Interviewer: The surface this binder covers is a short strand, a loop and the start of a helix on a tRNA nuclease CdiA C-terminal domain-containing protein from Coriobacteriia.

The target sequence is: MKNNQGKIIIAPDINLWEQEYETAQALAKAGLTVEFVRRSEENRRTSADAVINGLVWEMKAPKADNARAIDRNLRRALHQSANIIFDSRRMKKLPDAVIERELRKHAQEVRSIKHLWFINRRQEIIDIK

The starting minibinder, 67 residues long, is: QFSSKEEMLSAFKAYVYEMQARGLDGEKESREKIARMESILKNSKNMEFMLETFEKVVKLGEANAAQ

Predicted complex (target, then binder):
């Protein structure tokens, strides 16, 4: 029986934070292949790009569980990519419905966001934008 | 297969020190690898992440030794 799960591919010289790996695990369980590659920039090479389906994604998994953290993390993510994955599983107090509503509001108001996926506490991947 | 975090850390250190002894890593790189593994084992409950961390170092060492 073949496994329909996706894969997590990490270049040998890349050290992930645990929350990055856990976001990738949820994506792989949904059948996606997540490849982490070294970001090639002239000044700093301290972070990895997540490549999914040929697009570069910025992943955020904040611990702070308030609406301001959602806004702050989306704004910071946009400095790196217009394709954003927001993982709420470390935000302990806000209900997923509240987080989803805030994400949909930001996606509508911030036109520079091209794609936004939400990973909720049930590990479902919700296509916001 | 490891029966404890202490066993995993001991095996990891042995491998890293072997890489250093063979000239494949410097002393600083070895210390950094060991410190990262210690932090992960102390703070993480994700066994797949711990194993991936270990396997990645082994794969890197094998690639360096083949050079």
């Amino acid at each position: 029986m073949k496994n329909n799960q996706g894969k997590i591919i990490i270049a040998p010289d890349i050290n992930l934070w645990e929350q990055e790996y856990e976001t990738a695990q949820a994506l792989a369980k949904a059948g996606l292949t997540v490849e982490f590659v070294r970001r090639s920039e002239e000044n700093r090479r301290t972070s990895a790009d997540a490549v999914i389906n040929g697009l570069v994604w910025e992943m955020k998994a904040p611990k702070a569980d308030n609406a301001r953290a959602i806004d702050r993390n989306l704004r910071r993510a946009l400095h790196q990519s217009a394709n954003i994955i927001f993982d709420s599983r470390r935000m302990k107090k806000l209900p997923d419905a509240v987080i989803e509503r805030e994400l949909r509001k930001h996606a509508q108001e911030v036109r520079s966001i091209k794609h936004l996926w939400f990973i909720n506490r049930r590990q479902e991947i919700i296509d916001i934008k | 297969q490891f029966s404890s975090k202490e066993e995993m850390l001991s095996a990891f250190k042995a491998y890293v020190y072997e890489m250093q002894a063979r000239g494949l890593d410097g002393e600083k790189e070895s210390r950094e690898k060991i410190a990262r593994m210690e932090s992960i084992l102390k703070n993480s409950k994700n066994m797949e992440f711990m194993l991936e961390t270990f396997e990645k170092v082994v794969k890197l060492g094998e690639a360096n030794a083949a050079q």

How do the two meet?

Designer: The structures are all predictions, and every outcome comes from scoring their interfaces, not from measurement. The patch runs from the target's Ile10, on the strand, through the loop at Ala11 to Trp17, to a helix presenting Glu18, Tyr21, Glu22 and Gln25. The binder meets it with its third helix, the loop before that helix, and Arg36 from its second helix.

Interviewer: The first round is E48D/F49M, both in the binder's third helix. How does it fare?

Designer: It ranks far lower than the start. The binder's Glu48 hydrogen-bonds to the target's Gln25, while its Phe49 rests against the target's Trp17, Glu18 and Tyr21. The variant has no reliable placement. A shorter acid may fall short, and methionine lacks a flat ring, but the two effects can't be separated.

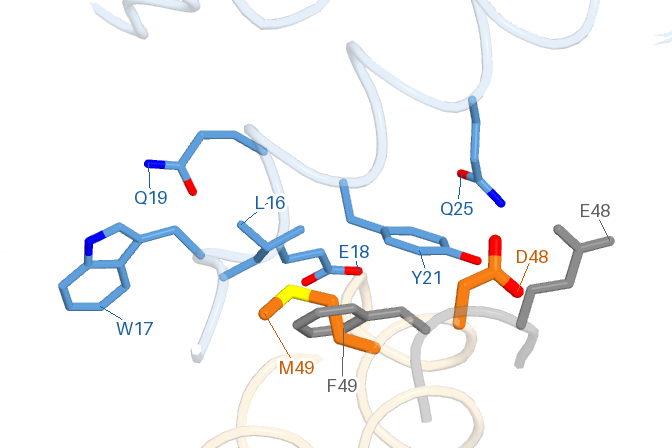
Close-up of E48D/F49M, with old side chains gray, new ones orange, and target residues including Trp17, Glu18, Tyr21 and Gln25 blue. In every panel, a dashed line is a polar contact in that particular model; the text goes by what most predictions agree on, which may be fewer bonds.

Interviewer: What about F49W alone?

Designer: That swap is predicted to be very damaging, so the start remains the running best. Phenylalanine fits against the target's Trp17, Glu18 and Tyr21, whereas with tryptophan no convincing complex emerges. Being aromatic is evidently not enough, and the double ring may be too bulky here.

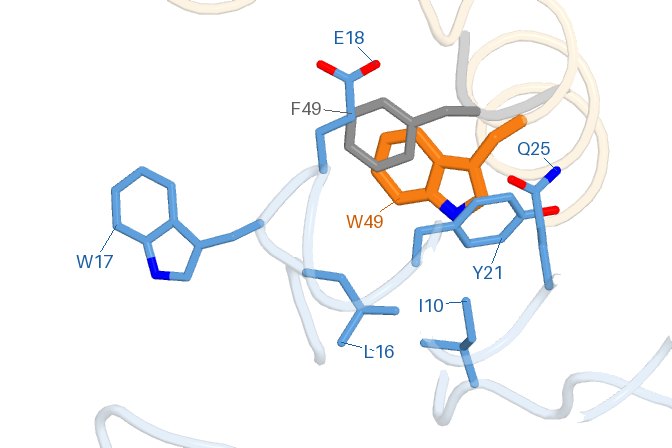
F49W with the target's Trp17, Glu18 and Tyr21.

Interviewer: And E52A, a turn further along that helix?

Designer: It ranks higher and becomes the running best. The binder's Glu52 lies against the target's Ile10 and Tyr21. Alanine keeps the Tyr21 contact, and the binder's Lys56 now reaches Ile10. Removing a charge from between largely nonpolar side chains plausibly helps, as may the extra room.

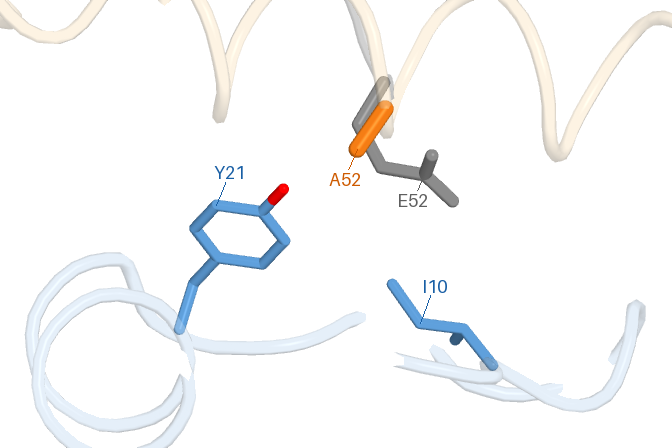
E52A beside the target's Ile10 and Tyr21.

Interviewer: What does G26T do, in a binder loop?

Designer: It ranks lower and is set aside. Neither glycine nor threonine makes a lasting contact with the target, though the binder's Lys56 loses touch with the target's Ile10. The contacts don't show how the loop would cause that.

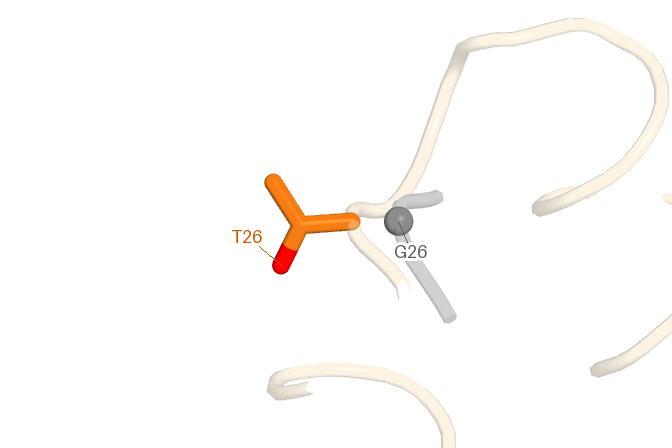
The binder's G26T swap, seen close up.

Interviewer: How about E38R, in the second helix?

Designer: The prediction is that it's severely damaging, and Glu38 stays. That binder residue has no stable contact with the target, yet with arginine the complex can't be modelled confidently. Reversing the charge might disturb the binder itself, but the interface offers no explanation.

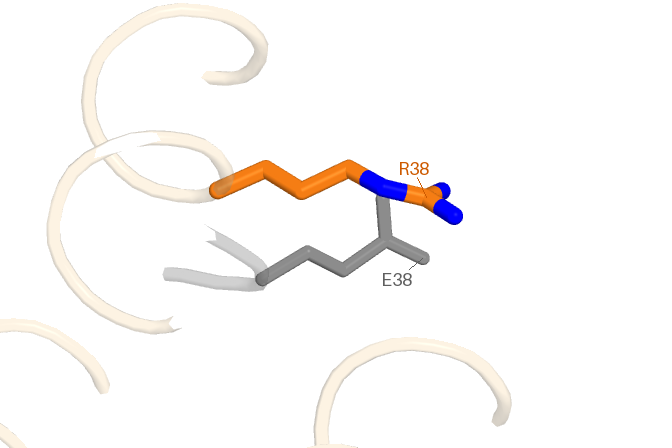
The binder's E38R swap, seen close up.

Interviewer: What happens with K56F/L60T, in the third helix?

Designer: The pair ranks far lower and is dropped. In the running best, the binder's Lys56 lies along the target's Ile10, Pro12 and Ile14, hydrogen-bonding to Asn15 and the Pro12 backbone. The binder's Leu60 also touches that proline. The variant finds no dependable position. Phenylalanine can't make those bonds and threonine offers less nonpolar surface, so either could be responsible.

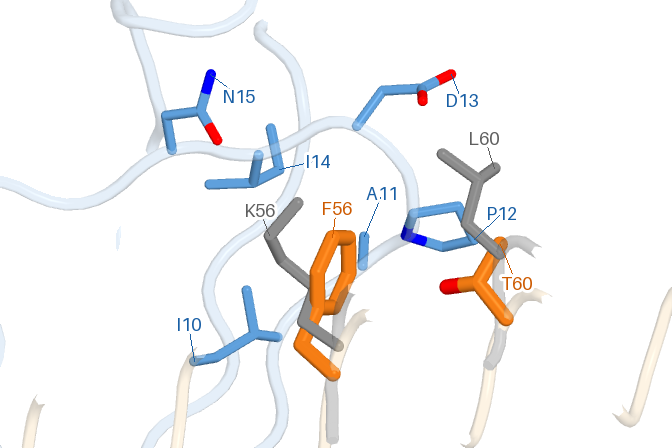
K56F/L60T with the target's Ile10, Pro12, Ile14 and Asn15.

Interviewer: And N46R/F49K, pairing a loop swap with a helix swap?

Designer: Together they are predicted to be strongly damaging, and neither is kept. The binder's Asn46 hydrogen-bonds to the target's Glu22 and Gln25, and its Phe49 covers the target's Trp17, Glu18 and Tyr21. Afterwards the docking is too uncertain to read. Arginine may be too long for those bonds, and lysine puts a charge where a ring sits.

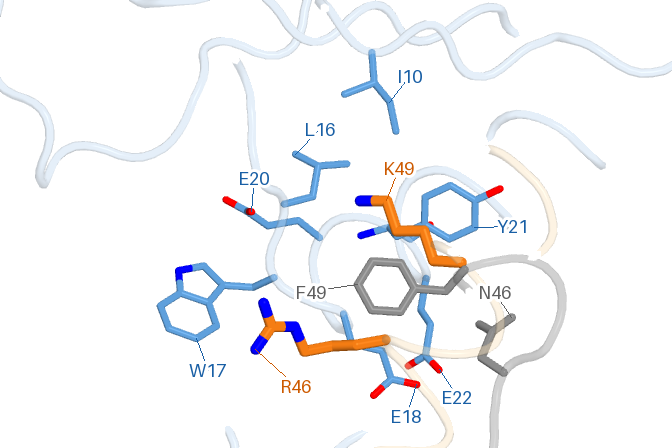
N46R/F49K with the target's Trp17, Glu18, Tyr21 and Glu22.

Interviewer: Where does F49Y/K56T land?

Designer: It ranks higher, giving a new running best. The binder's Tyr49 keeps the ring contacts, also touches the target's Leu16, and hydrogen-bonds to the backbone of Leu16 and Glu18. The binder's Thr56 retains only lysine's packing against the target's Pro12. Elsewhere, the binder's Arg36 gains a bond to the target's Asn15, and its Lys59 meets Pro12. Tyrosine's hydroxyl may offset the lost lysine contacts, but this round isolates neither swap.

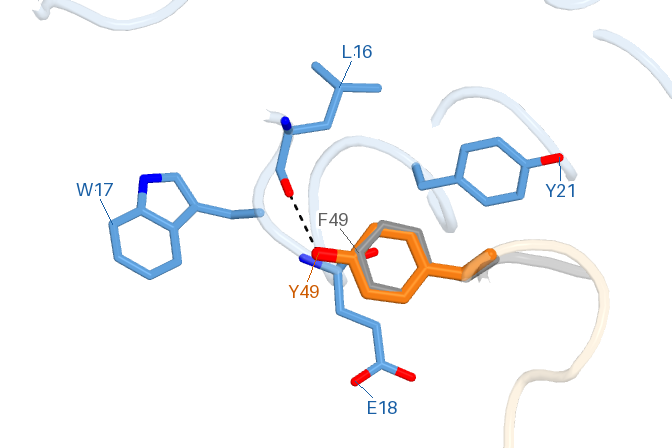
F49Y among the target's Leu16, Trp17, Glu18 and Tyr21.

Interviewer: What comes of T56N?

Designer: It is predicted to be advantageous and is carried forward. Threonine simply leans on the target's Pro12, whereas asparagine sits against Ile10 and hydrogen-bonds to the backbone of Ala11, Pro12 and Ile14. Loops often leave backbone groups unpaired, and an amide can both donate and accept hydrogen bonds, which probably explains the fit.

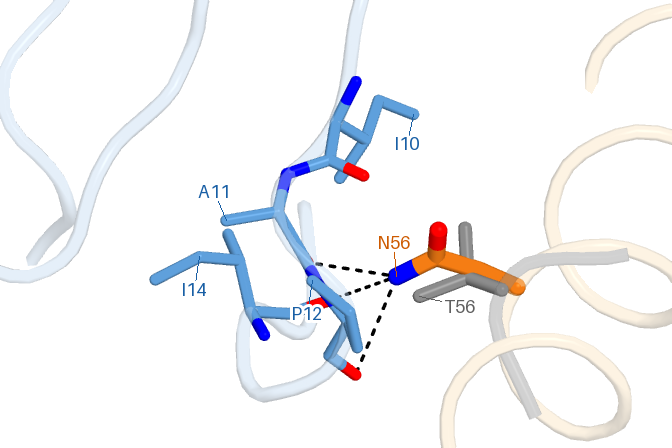
T56N with the target's Ile10, Ala11, Pro12 and Ile14.

Interviewer: How does D25F/G26T do, at adjacent loop positions?

Designer: This variant ranks higher and takes over as the running best. Neither position holds a contact with the target before or after, and the binder's Arg36 loses its bond to the target's Asn15, so contacts don't explain the gain. G26T alone ranks lower in an earlier design, but the background has changed too, so D25F can't take sole credit.

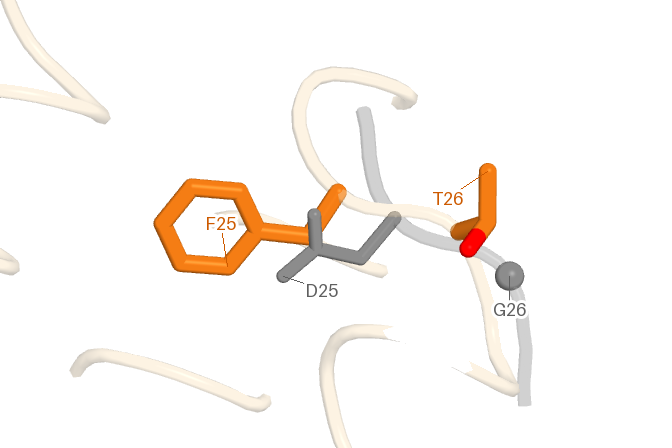
The binder's D25F/G26T swaps, seen close up.

Interviewer: And E48K/A52V, back in the third helix?

Designer: That combination ranks lower, so both swaps are left behind. The binder's Glu48 hydrogen-bonds to the target's Gln25, while lysine instead lies against the target's Tyr21. Valine touches Tyr21 just as alanine does, and the binder's Asn56 loses its bond to the target's Ile14 backbone. The missing bonds or valine's extra bulk could account for it.

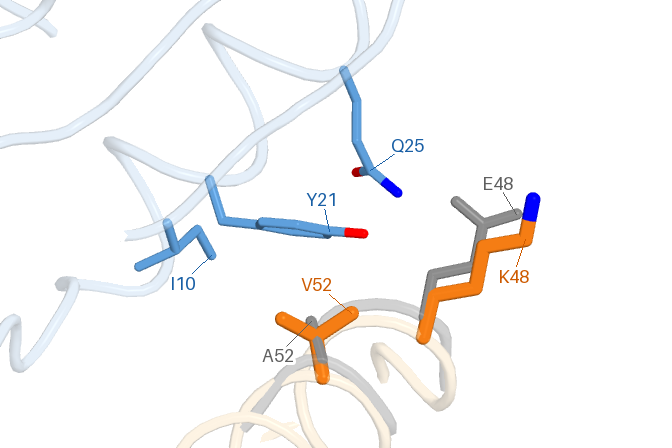
E48K/A52V near the target's Ile10, Tyr21 and Gln25.

Interviewer: What is the prediction for N56L?

Designer: It's heavily damaging, and asparagine stays. Leucine still touches the target's Ile10, but has no side-chain groups to bond with the backbone of Ala11, Pro12 and Ile14. The binder shifts, its Lys59 losing a bond to the target's Ile10 backbone and its Leu60 leaving Pro12. Since leucine is roughly asparagine's size, this points to the amide's chemistry.

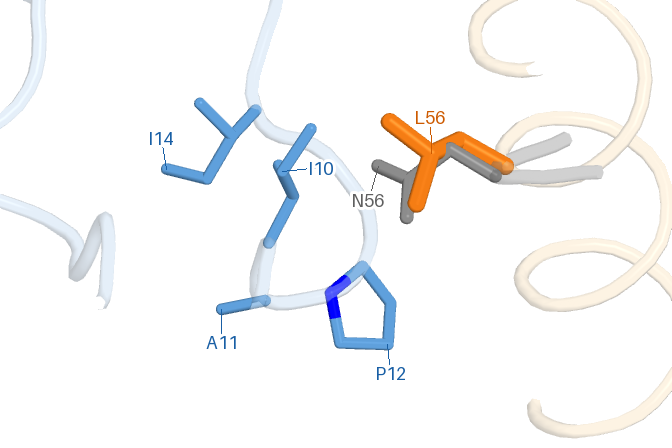
N56L with the target's Ile10, Ala11, Pro12 and Ile14.

Interviewer: What about the combination E48I/N56L?

Designer: It ranks far lower than the running best and is discarded. Nonpolar side chains replace the binder's hydrogen-bond partners for the target's Gln25 and loop backbone, and no trustworthy arrangement results. N56L is already very damaging in the predictions, so this says little about isoleucine.

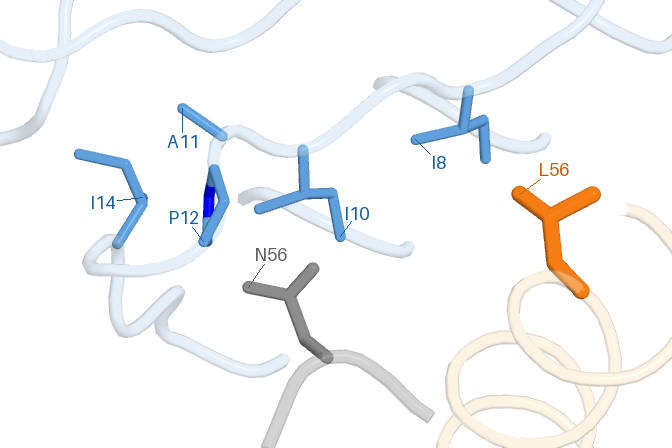
N56L with the target's Ile8, Ile10, Ala11, Pro12 and Ile14.

Interviewer: How does K59Y/L60N compare, further down the third helix?

Designer: Much lower, leaving the running best unchanged. The binder's Lys59 bonds to the target's Ile10 backbone, whereas tyrosine finds no consistent partner. The binder's Leu60 covers the target's Pro12, which asparagine only grazes. The binder's Asn56 also gives up its packing against Ile10 and its backbone bonds to Pro12 and Ile14. New bonds, from Asn56 to the target's Ile10 backbone and from the binder's Arg36 to the target's Asn15, apparently don't compensate.

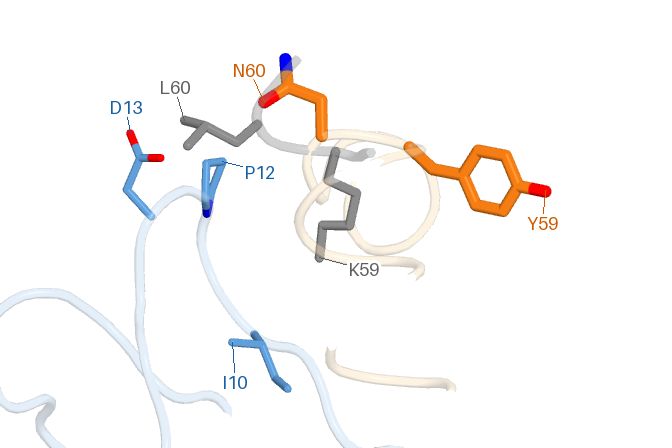
K59Y/L60N with the target's Ile10, Pro12 and Asp13.

Interviewer: And N56W?

Designer: Tryptophan there is predicted to be highly damaging and isn't adopted. Asparagine nestles against the target's Ile10 and Pro12 while bonding to the loop backbone, but the variant can't be placed with any certainty. A large, rigid ring probably neither fits that space nor reproduces the amide's bonds.

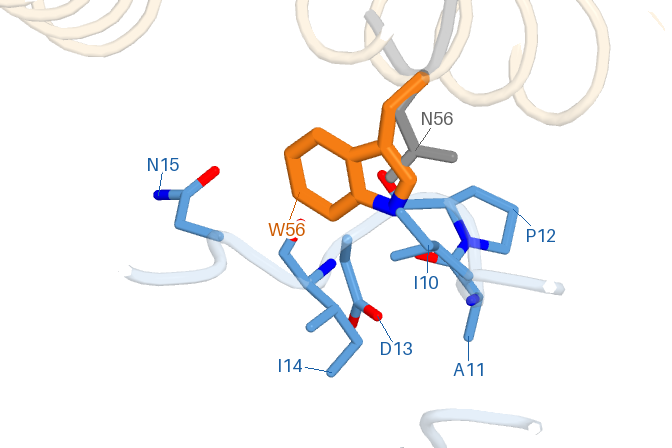
N56W beside the target's residues from Ile10 to Asn15.

Interviewer: What does K45R do, in the loop before the third helix?

Designer: It is predicted to be tolerated, ranking about level, so the running best keeps lysine. Both side chains only brush the target's Glu18. Exchanging one positive residue for another at the rim seems to change little.

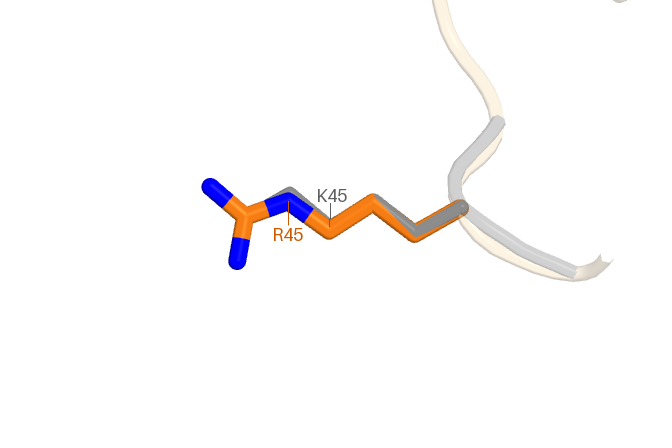
The binder's K45R swap, seen close up.

Interviewer: And next door, S44N?

Designer: That one ranks lower, and serine is retained. The binder's Ser44 hydrogen-bonds to the target's Glu18, while asparagine merely rests against it. The backbone of the binder's Lys45 and Asn46 picks up bonds to Glu18, and Asn46 presses against it too. The small hydroxyl seems to suit this carboxylate better, even though the variant adds contacts.

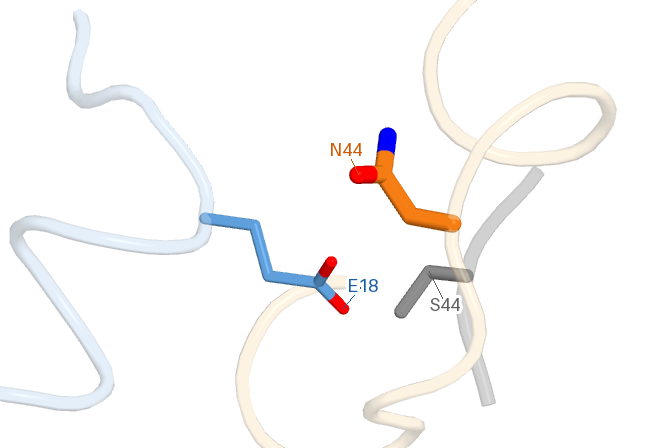
S44N with the target's Glu18.

Interviewer: How does Y49F/N64R turn out, both in the third helix?

Designer: It ranks about the same, so the running best stands. Phenylalanine keeps the packing against the target's Trp17, Glu18 and Tyr21 but lacks tyrosine's backbone bonds, and the binder's Asn56 loses its bond to the target's Pro12. The binder's Asn64 has no regular contact, while arginine skims the target's Asp13. That aspartate also gains a salt bridge with the binder's Lys33, contact with its Leu60, and a nearby like charge in its Glu29. Gains and losses may cancel, or the hydroxyl may matter little.

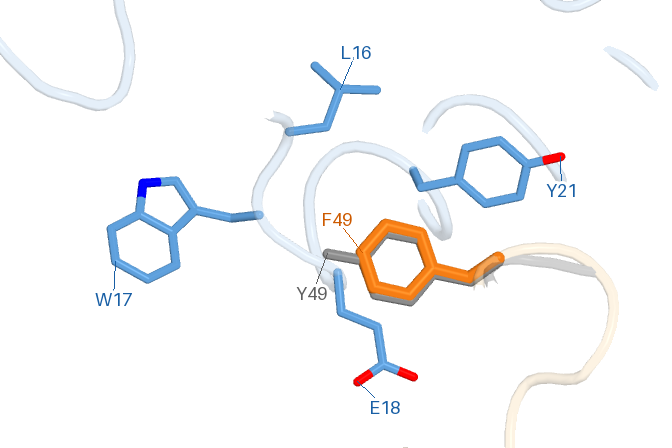
Y49F among the target's Leu16, Trp17, Glu18 and Tyr21.

Interviewer: What about Y49E/L60T?

Designer: Those swaps rank far lower and aren't kept. The binder's Tyr49 covers the target's Trp17, Glu18 and Tyr21, and its Leu60 meets the target's Pro12. The variant yields no credible binding geometry. Glutamate removes the ring and could repel Glu18, though threonine may share the blame.

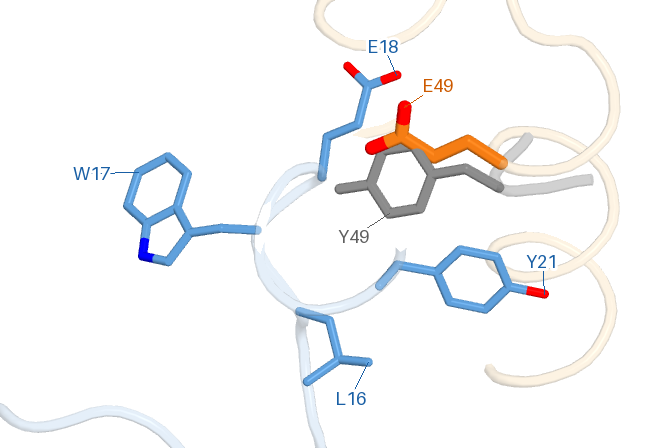
Y49E with the target's Leu16, Trp17, Glu18 and Tyr21.

Interviewer: Which design is best overall?

Designer: The one from the D25F/G26T round, which differs from the start by D25F/G26T/F49Y/E52A/K56N. It ranks far higher than the start, and its interface is predicted with confidence.

Its sequence is: QFSSKEEMLSAFKAYVYEMQARGLFTEKESREKIARMESILKNSKNMEYMLATFENVVKLGEANAAQ

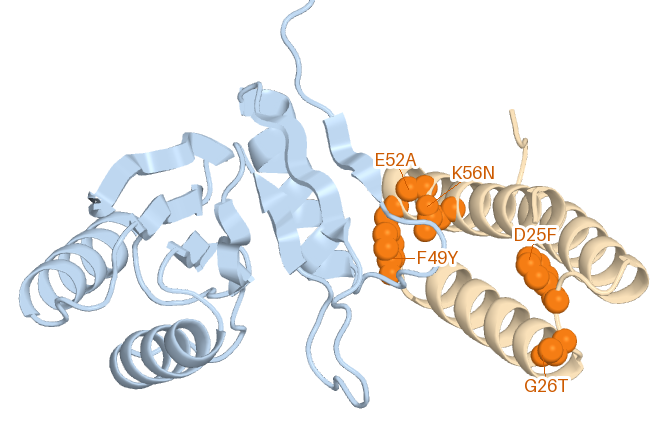
The whole final complex, with the target pale blue, the binder pale orange, and side chains that differ from the start as orange spheres.

Interviewer: So what does this target want from a binder?

Designer: The predictions favor an interface built around binder positions 49 and 56. Position 49 suits tyrosine or phenylalanine, laid against the target's Trp17, Glu18 and Tyr21. Position 56 does best with asparagine, whose compact amide bonds to the target's loop backbone. Between them, alanine is preferred to glutamate at 52.

Around that core, they favor keeping the binder's Ser44, Asn46 and Glu48 as polar partners for the target's Glu18, Glu22 and Gln25. At the other end, the binder's Lys59 bonds to the target's strand and its Leu60 gives the target's Pro12 a nonpolar neighbour. Of these, only Ser44 is tested alone. The binder's Arg36 also bonds to the target's Leu16 backbone but is never varied.

The things to avoid are tryptophan at either central position, leucine at 56, asparagine at 44, and probably any loss of the ring at 49, although that only occurs in paired swaps. Positions away from the interface deserve care as well: the predictions favor Phe25 with Thr26 in the binder and strongly disfavor E38R, for reasons the contacts don't reveal.